Mutating a minibinder against a CHRD domain-containing protein

A tryptophan, with its broad indole ring, stands out on the target strands where this 64-residue minibinder sits. The target is a CHRD domain-containing protein from Pelagicoccus enzymogenes. Every structure and binding effect described here is computed rather than measured.

Target sequence: MKKYITTLLALAAFTVAQTASALHYTEFYVELDGASEVGSPGDPDGTAWGTLKIDQATNEIVWSFWADNILVPIIGFHIHNAPAGQNGPVVFNFDGMLWGSAIDPVAANILAAPQDYYLNIHTQEYPAGAVRGQVANAVPDTSAAAVGGLAIGLCMIAARRLRKKEAEAA

Starting binder: MIEVENPRIMEELPDGTLIVQAEVKTKDGKERIKKIPIPKDKYDEEIDVENLKGIIKKMNVPDL

In silico complex, binder last:
């Protein structure tokens, strides 16, 4: 019984770990543009793009971004908390650096709801924000379908494990 | 003539083209971060920050 319980828990944890961290990071590709700014016009010619990597176990945030047509100096580069179409408070400061790493507990909040966070570059031409991009795009509101899909998926996984056990016993 | 600061090599393409990000003075007189492709025939094998600055200054990049 202890082997079977440990095997089932290890298999479930292994499956979740494989989907969450093939290299111990969850990677987000983020594109920033002026059209995504809210409330004030963004930079029509500026762009930025790159990766945000988050290690769930350590809360490490690793970022690597590039920019084109962005006014010098960058006066702010941040992660903010709001969904698309809304502005929100700064929750992480890149300190104007387009690449780097830091450990911050906000990493867990971003992983839990990446569609509710955005990156923003500020310049003197666009002090409210030059270019913006959400960490991830929002999915359509299909909460009933999403709950049903998750329940069905879990049942299918359990059924597959039961069939494997019967096959091995044969 | 063109001021170039803080070059960063983004990648090297298979044909040897370097994609470099640098801060350059554009035609409007303002300094901007720009993505600049540097063909293989424009640079020697020994690349450092000062060499990249000189190469970019000589290239007369369009839209700067």
């Amino acid at each position: 019984m202890k082997k079977y319980i440990t095997t089932l828990l290890a298999l479930a944890a292994f499956t979740v770990a494989q989907t969450a961290s093939a290299l111990h990071y969850t990677e987000f590709y983020v594109e920033l543009d002026g059209a995504s700014e809210v409330g004030s016009p963004g930079d029509p010619d500026g762009t930025a793009w790159g990766t945000l990597k988050i290690d769930q176990a350590t809360n490490e945030i690793v970022w690597s971004f590039w920019a084109d047509n962005i006014l010098v100096p960058i006066i702010g580069f941040h992660i903010h908390n709001a969904p698309a179409g809304q502005n929100g408070p700064v929750v992480f400061n890149f300190d104007g650096m387009l690449w780097g790493s830091a450990i911050d507990p906000v990493a867990a909040n971003i992983l839990a709801a990446p569609q509710d966070y955005y990156l923003n570059i500020h310049t003197q031409e666009y002090p409210a924000g030059a270019v913006r991009g959400q960490v991830a795009n929002a999915v359509p509101d299909t909460s009933a379908a999403a709950v049903g899909g998750l329940a069905i998926g879990l049942c299918m996984i359990a059924a597959r494990r039961l069939r494997k056990k019967e096959a091995e016993a044969a | 003539m063109i001021e170039v600061e803080n070059p960063r090599i983004m990648e090297e393409l298979p044909d040897g083209t370097l994609i470099v990000q640098a801060e350059v003075k554009t035609k409007d007189g303002k300094e901007r971060i720009k993505k600049i492709p540097i063909p293989k025939d424009k640079y020697d094998e020994e690349i450092d920050v000062e060499n990249l600055k000189g190469i970019i200054k000589k290239m007369n990049v369009p839209d700067l």

That tryptophan is the target's Trp66, and the binder's Arg8, Met10 and Gln21 rest against it. Nearby, binder residues 31 to 35 run along the target's Asp68 to Val72, joined by backbone hydrogen bonds. Mutations are always in the binder. Each variant is built on and compared with the reference, the best design so far, which at first is the starting binder.

1. With Arg8Gln/Lys30Trp in place, predicted binding falls sharply. In the reference, Arg8 hydrogen-bonds to the target's Phe65 backbone and lies against Trp66 and Trp99, while Lys30 touches the target's Leu71 and forms a salt bridge with Glu125. Both positive charges go, but the variant has no reliable placement, so neither mutation can be singled out.

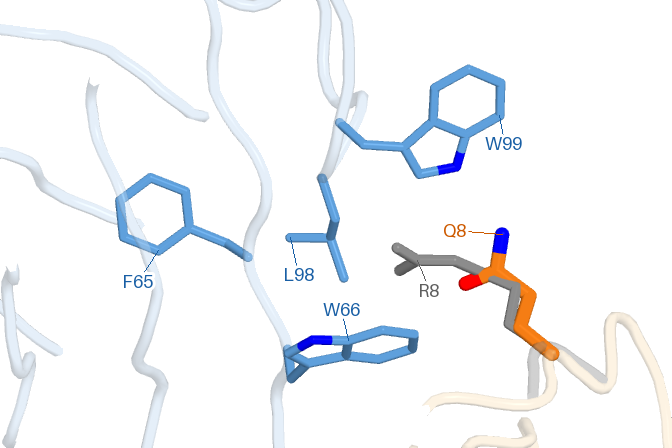
Arg8Gln near the target's Phe65, Trp66 and Trp99, with the old side chain gray, the new one orange and target residues blue. Each close-up shows one of several predicted models, with close polar atoms joined by dashes; the text counts only contacts that most of the models share.

2. On this prediction, Glu31Phe would make binding about the same. Either residue at this loop position touches the target's Val72 and hydrogen-bonds to it, backbone to backbone. That bond needs no particular side chain, which may explain why a ring can replace an acid.

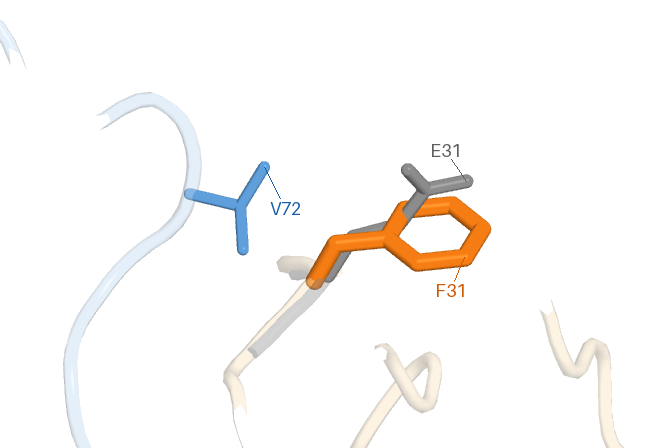
Glu31Phe beside the target's Val72.

3. The computed call for Arg8Lys/Arg32Glu/Ile33Pro/Lys34Arg is a large loss. No dependable complex emerges. Proline lacks the amide hydrogen used in strand pairing, a likely problem where Ile33 bonds to the backbone of the target's Asn69 and Ile70. Arg32Glu also reverses a charge that pairs with the target's Glu125. Neither explanation is tested alone.

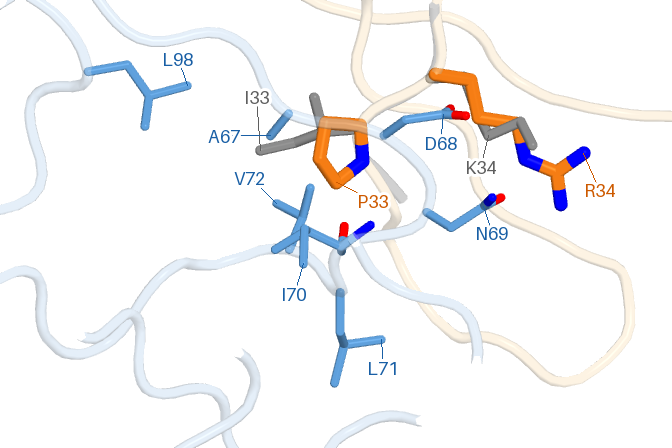
Lys34Arg and Ile33Pro along the target's Ala67 to Val72.

4. Calculations indicate that Met10Val/Ile33Val/Lys34Ile/Asp44Glu strongly disfavors complex formation. The binder's position is again uncertain. Valines shorten the side chains that reached the target's Trp66 and its nonpolar patch of Ala67, Ile70, Val72 and Ile74. Isoleucine cannot reproduce Lys34's salt bridge to the target's Asp68 or hydrogen bond to Asn69. Any of these could contribute, whereas Asp44 had no steady contact to lose.

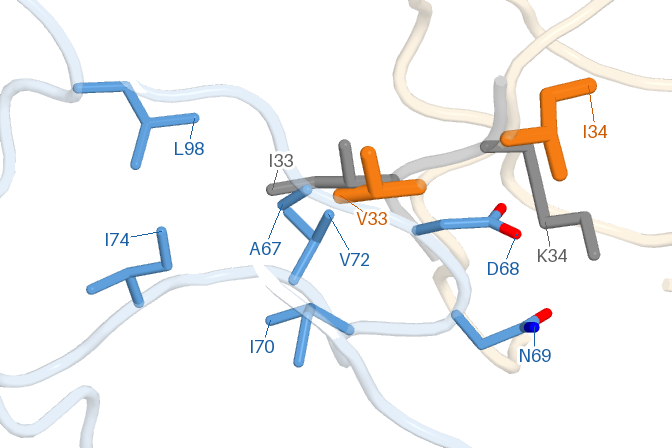
Ile33Val and Lys34Ile near the target's Asp68, Asn69, Ile70 and Ile74.

5. For Lys30Glu/Glu31Ile, the predicted effect on binding is neutral. Glu30 still touches the target's Leu71 but now puts a like charge near Glu125, and Ile31 keeps the contacts with Val72. The binder shifts, and its Arg32 gains a hydrogen bond to the target's Asn69 backbone. Either the lost salt bridge matters little or the other changes offset it.

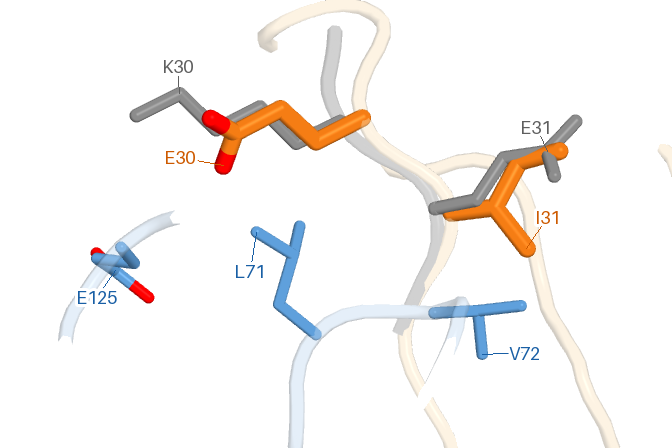
Glu31Ile and Lys30Glu near the target's Leu71, Val72 and Glu125.

6. With Arg8Met/Glu23Asn/Lys30Gln/Arg32Leu, modelled binding drops steeply. In a shifted complex, Met8 retains only the target's Trp99, and the shorter Asn23 scarcely reaches Val72. Gln30 stays against the target's Leu71, and Leu32 trades Ile70 for Asn69 and Leu71. Both salt bridges to the target's Glu125 are gone, so lost charge pairing and looser packing are each plausible causes.

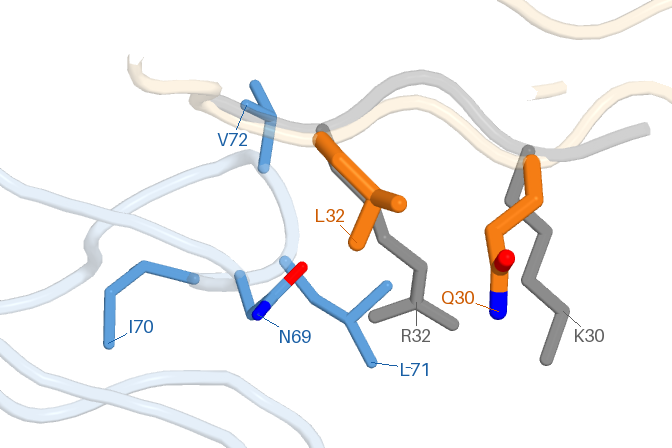
Arg32Leu and Lys30Gln beside the target's Asn69 to Val72.

7. Arg8Met alone is predicted to leave binding about level. The binder shifts, and methionine lies against the target's Trp66 without the Phe65 hydrogen bond or the Trp99 contact. A long, flexible side chain against the ring may be enough here. This mutation by itself therefore does not account for variant 6.

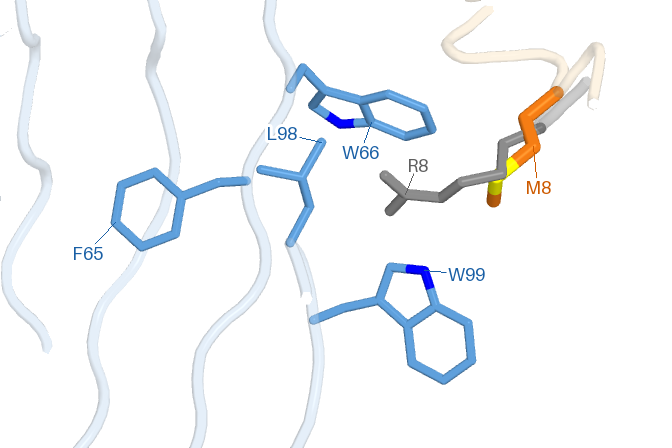
Arg8Met near the target's Phe65, Trp66 and Trp99.

8. The predicted call for Met10Gln/Lys34Arg is a gain. Gln10 keeps the target's Trp66 and also reaches Trp49. Arg34 preserves lysine's salt bridge to the target's Asp68 and its hydrogen bond and packing with Asn69. The added ring contact may help, as may arginine's flat guanidinium group, which pairs well with carboxylates, but the effects are not separated. This variant becomes the reference.

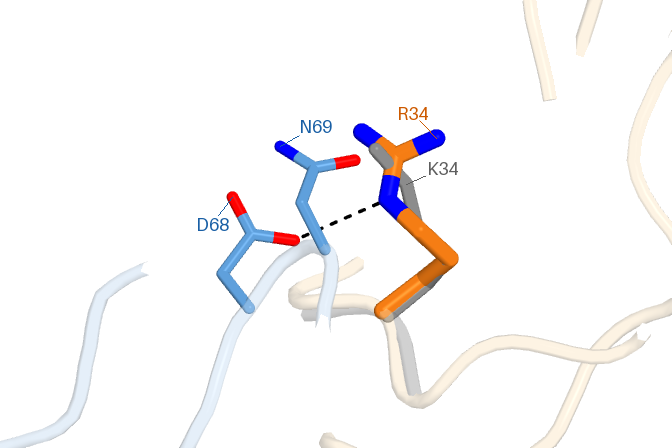
Lys34Arg beside the target's Asp68 and Asn69.

9. In the calculations, Glu23Asn/Ile33Val heavily disfavors the complex. Asn23 only grazes the target's Val72. Val33 keeps its backbone bonds and the target's Ala67, but its side chain no longer meets Ile70, Val72 or Ile74. Each mutation removes just one carbon, yet together they appear to leave the nonpolar patch poorly covered.

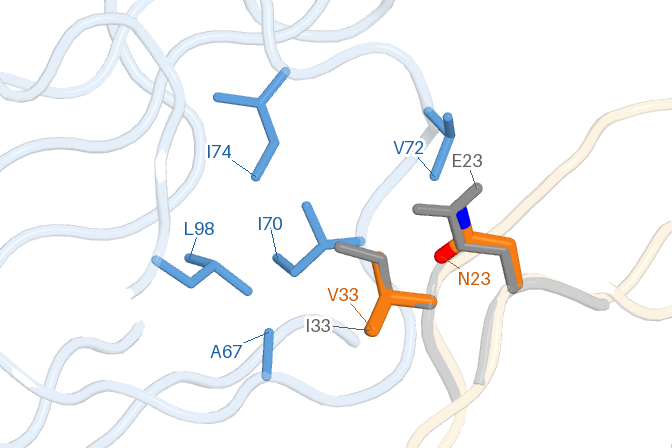
Ile33Val and Glu23Asn near the target's Ala67, Ile70, Val72 and Ile74.

10. Arg34Tyr is evaluated as unfavorable for predicted binding. Tyrosine still leans on the target's Asn69 but loses the hydrogen bond to it and the salt bridge to Asp68. The binder's neighboring Ile33 also lets go of the target's Ile70 and Ile74. This single mutation suggests that polar pairing at 34 helps seat the strand.

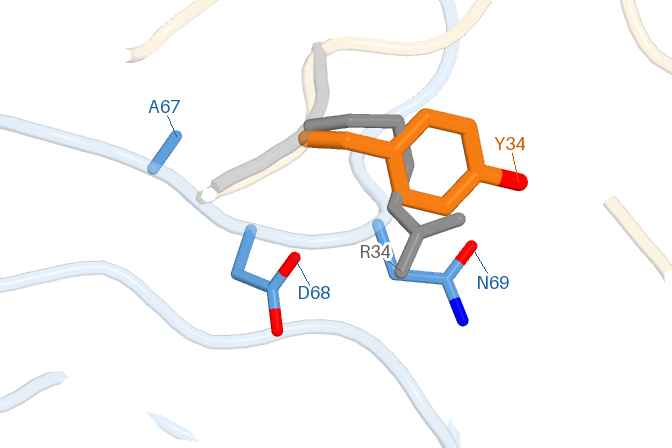
Arg34Tyr near the target's Ala67, Asp68 and Asn69.

11. With Leu13Lys/Asp28Asn/Val49Asp/Pro62Glu in place, predicted binding rises. None of these positions touches the target steadily before or after, so contacts do not explain the gain. Exchanging nonpolar residues for charged ones might suit the binder's own surface, though that is conjecture. All four mutations enter the reference.

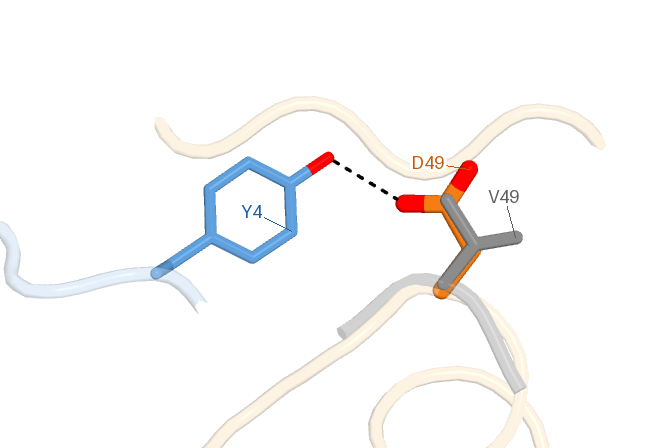
Val49Asp with the target's Tyr4.

12. On this prediction, Glu11Ala/Glu23Asn/Lys30Val/Arg34Ile would make binding much weaker. Position 11 stays clear of the target, but Asn23, Val30 and Ile34 make only glancing contact, and the salt bridges from 30 and 34 vanish. As the binder shifts, its Ile33 loses the target's Ile70 and Ile74. A new hydrogen bond from Arg8 to the target's Ser64 evidently cannot compensate.

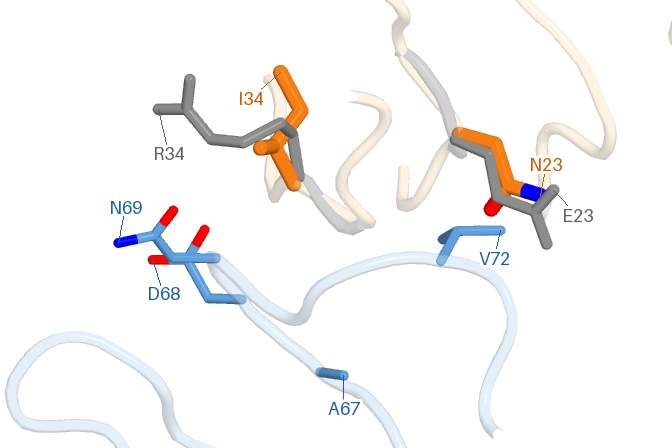
Arg34Ile and Glu23Asn near the target's Asp68, Asn69 and Val72.

13. The computed call for Glu46Asp is essentially no change. This loop residue previously had no steady partner, and in the shifted complex aspartate touches the target's Lys164. The contact lies outside the main site and brings no evident benefit, so Glu46 stays.

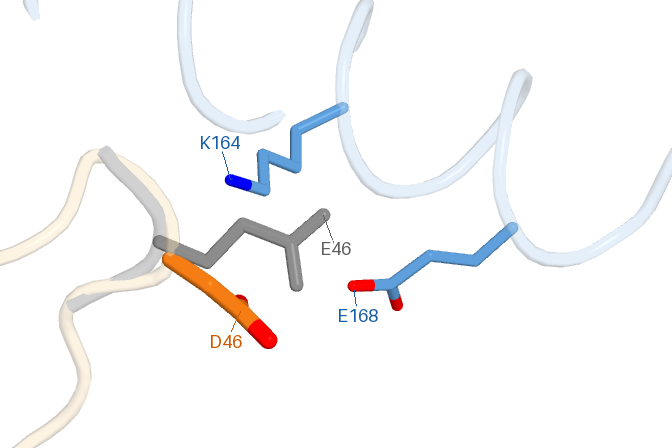
Glu46Asp near the target's Lys164 and Glu168.

14. Calculations indicate that Arg8His/Glu11Lys/Glu12Asp/Asp48Glu strongly disfavors binding. His8 touches the target's Trp66 and Trp99 but not the Phe65 backbone, and the other mutated residues have no steady contacts. The binder shifts, and its Arg34 loses the hydrogen bond to the target's Asn69. Since methionine also gave up the Phe65 bond at no clear cost, that loss alone is an unlikely explanation.

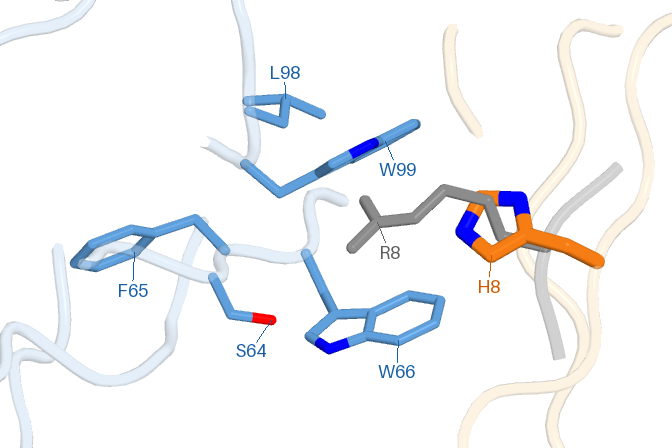
Arg8His near the target's Phe65, Trp66 and Trp99.

15. For Lys27Pro, the predicted effect is favorable. Neither residue holds a contact with the target, and the shifted binder even loses the touch between its Ile33 and the target's Val72. The contacts thus offer no explanation, although proline may stiffen the loop leading into the binding strand. Pro27 joins the reference.

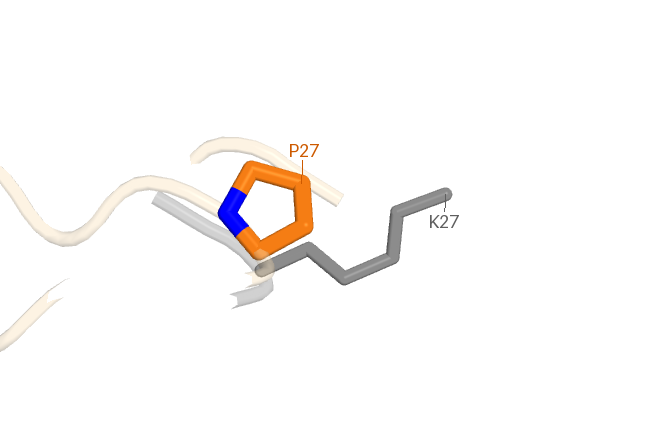
Lys27Pro, with no target residue close enough to be drawn.

16. With Ile9Trp/Glu31Leu, modelled binding falls. Trp9, like isoleucine, only brushes the target's Trp66, and Leu31 keeps the backbone bond and packing with Val72. The binder shifts and Ile33 regains the target's Val72, so the contacts leave the loss unexplained. Earlier tolerance of nonpolar residues at 31 casts suspicion on the bulky Trp9, without isolating it.

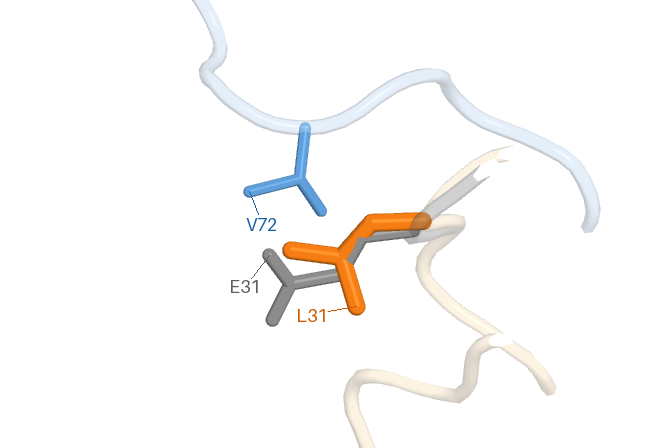
Glu31Leu beside the target's Val72.

17. Gln10Glu would, by this prediction, make little difference to binding. Glutamate has nearly the shape of glutamine and keeps both the target's Trp49 and Trp66, adding a hydrogen bond to Trp49 as the binder shifts. The cost of drawing a charge away from water may cancel that bond's benefit. Gln10 is retained.

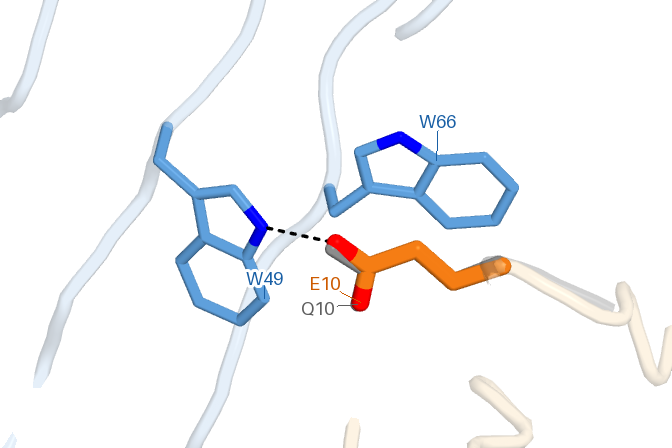
Gln10Glu beside the target's Trp49 and Trp66.

18. The predicted call for Arg8Lys/Gln10Thr/Lys13Leu/Ile33His is a large loss. The variant cannot be placed with confidence, so its contacts are unknown. Threonine may be too short to span the target's Trp49 and Trp66, and histidine brings a polar ring to the nonpolar patch. The roles of Lys8 and the restored Leu13 are also unresolved.

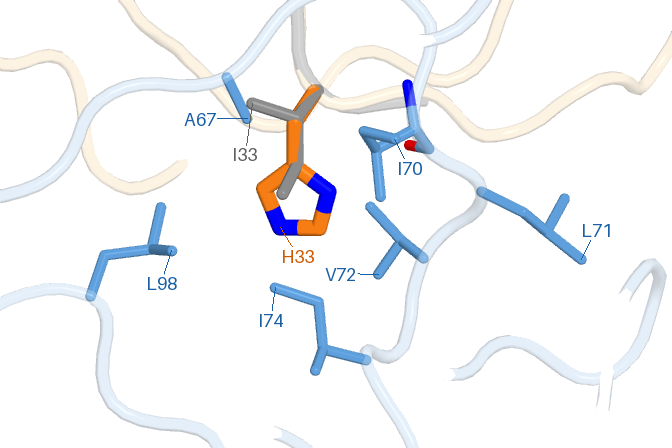
Ile33His near the target's Ala67, Ile70, Val72 and Ile74.

19. In the calculations, Ile33Arg disfavors complex formation. The shifted binder keeps this residue's backbone bonds to the target's Asn69 and Ile70 and its contact with Ala67, but side-chain packing with Ile70 and Ile74 disappears. Strand pairing survives, so the likely cost is replacing a branched hydrocarbon with a charged chain that fits the patch poorly.

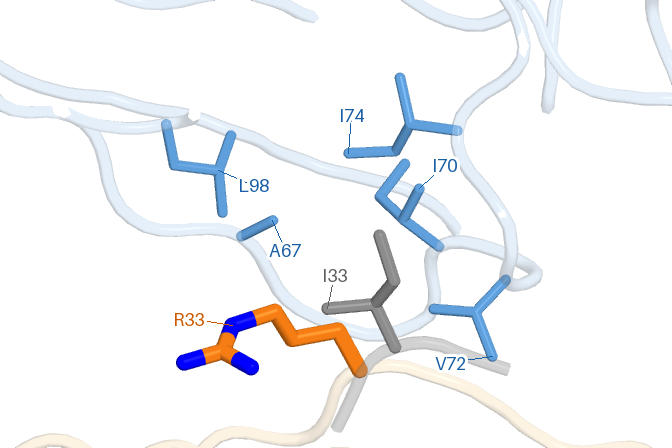
Ile33Arg near the target's Ala67, Ile70 and Ile74.

The best design is variant 15, which carries Met10Gln/Leu13Lys/Lys27Pro/Asp28Asn/Lys34Arg/Val49Asp/Pro62Glu. Its interface is modelled with confidence, and it is predicted to bind far better than the starting binder.

Final binder: MIEVENPRIQEEKPDGTLIVQAEVKTPNGKERIRKIPIPKDKYDEEIDDENLKGIIKKMNVEDL

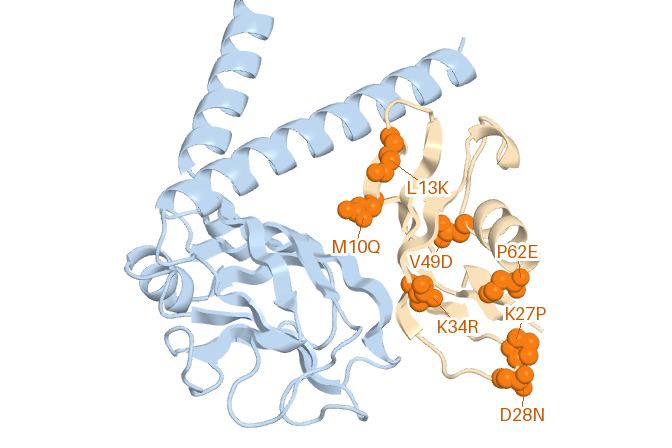
The whole final complex, with the target pale blue, the binder pale orange and side chains that differ from the start as orange spheres.

For this target, the predictions favor a binder strand that bonds to the backbone of Asp68 to Val72 through positions 31, 33 and 35. Isoleucine is preferred at 33, reaching the target's Ile70 and Ile74; every variant that loses those contacts fares worse. Position 34 favors a long, positive side chain, arginine in the best design, to pair with the target's Asp68 and Asn69. The binder's Lys30 and Arg32 face the target's Glu125, though the charge at 30 appears negotiable, and position 31 accepts varied side chains.

Against the target's tryptophans, the predictions favor long side chains: arginine or methionine at 8, and glutamine or glutamate at 10. The binder's Gln21, against Trp66, and Lys35, against Trp49, are part of the interface but were never varied. Away from the interface, Pro27 and the grouped mutations at 13, 28, 49 and 62 are favored for reasons the contacts do not reveal.

The clearest changes to avoid are arginine at 33 and tyrosine at 34. Valine, proline or histidine at 33, isoleucine at 34 and asparagine at 23 also warrant caution, though each accompanies a predicted loss only in combination with other mutations.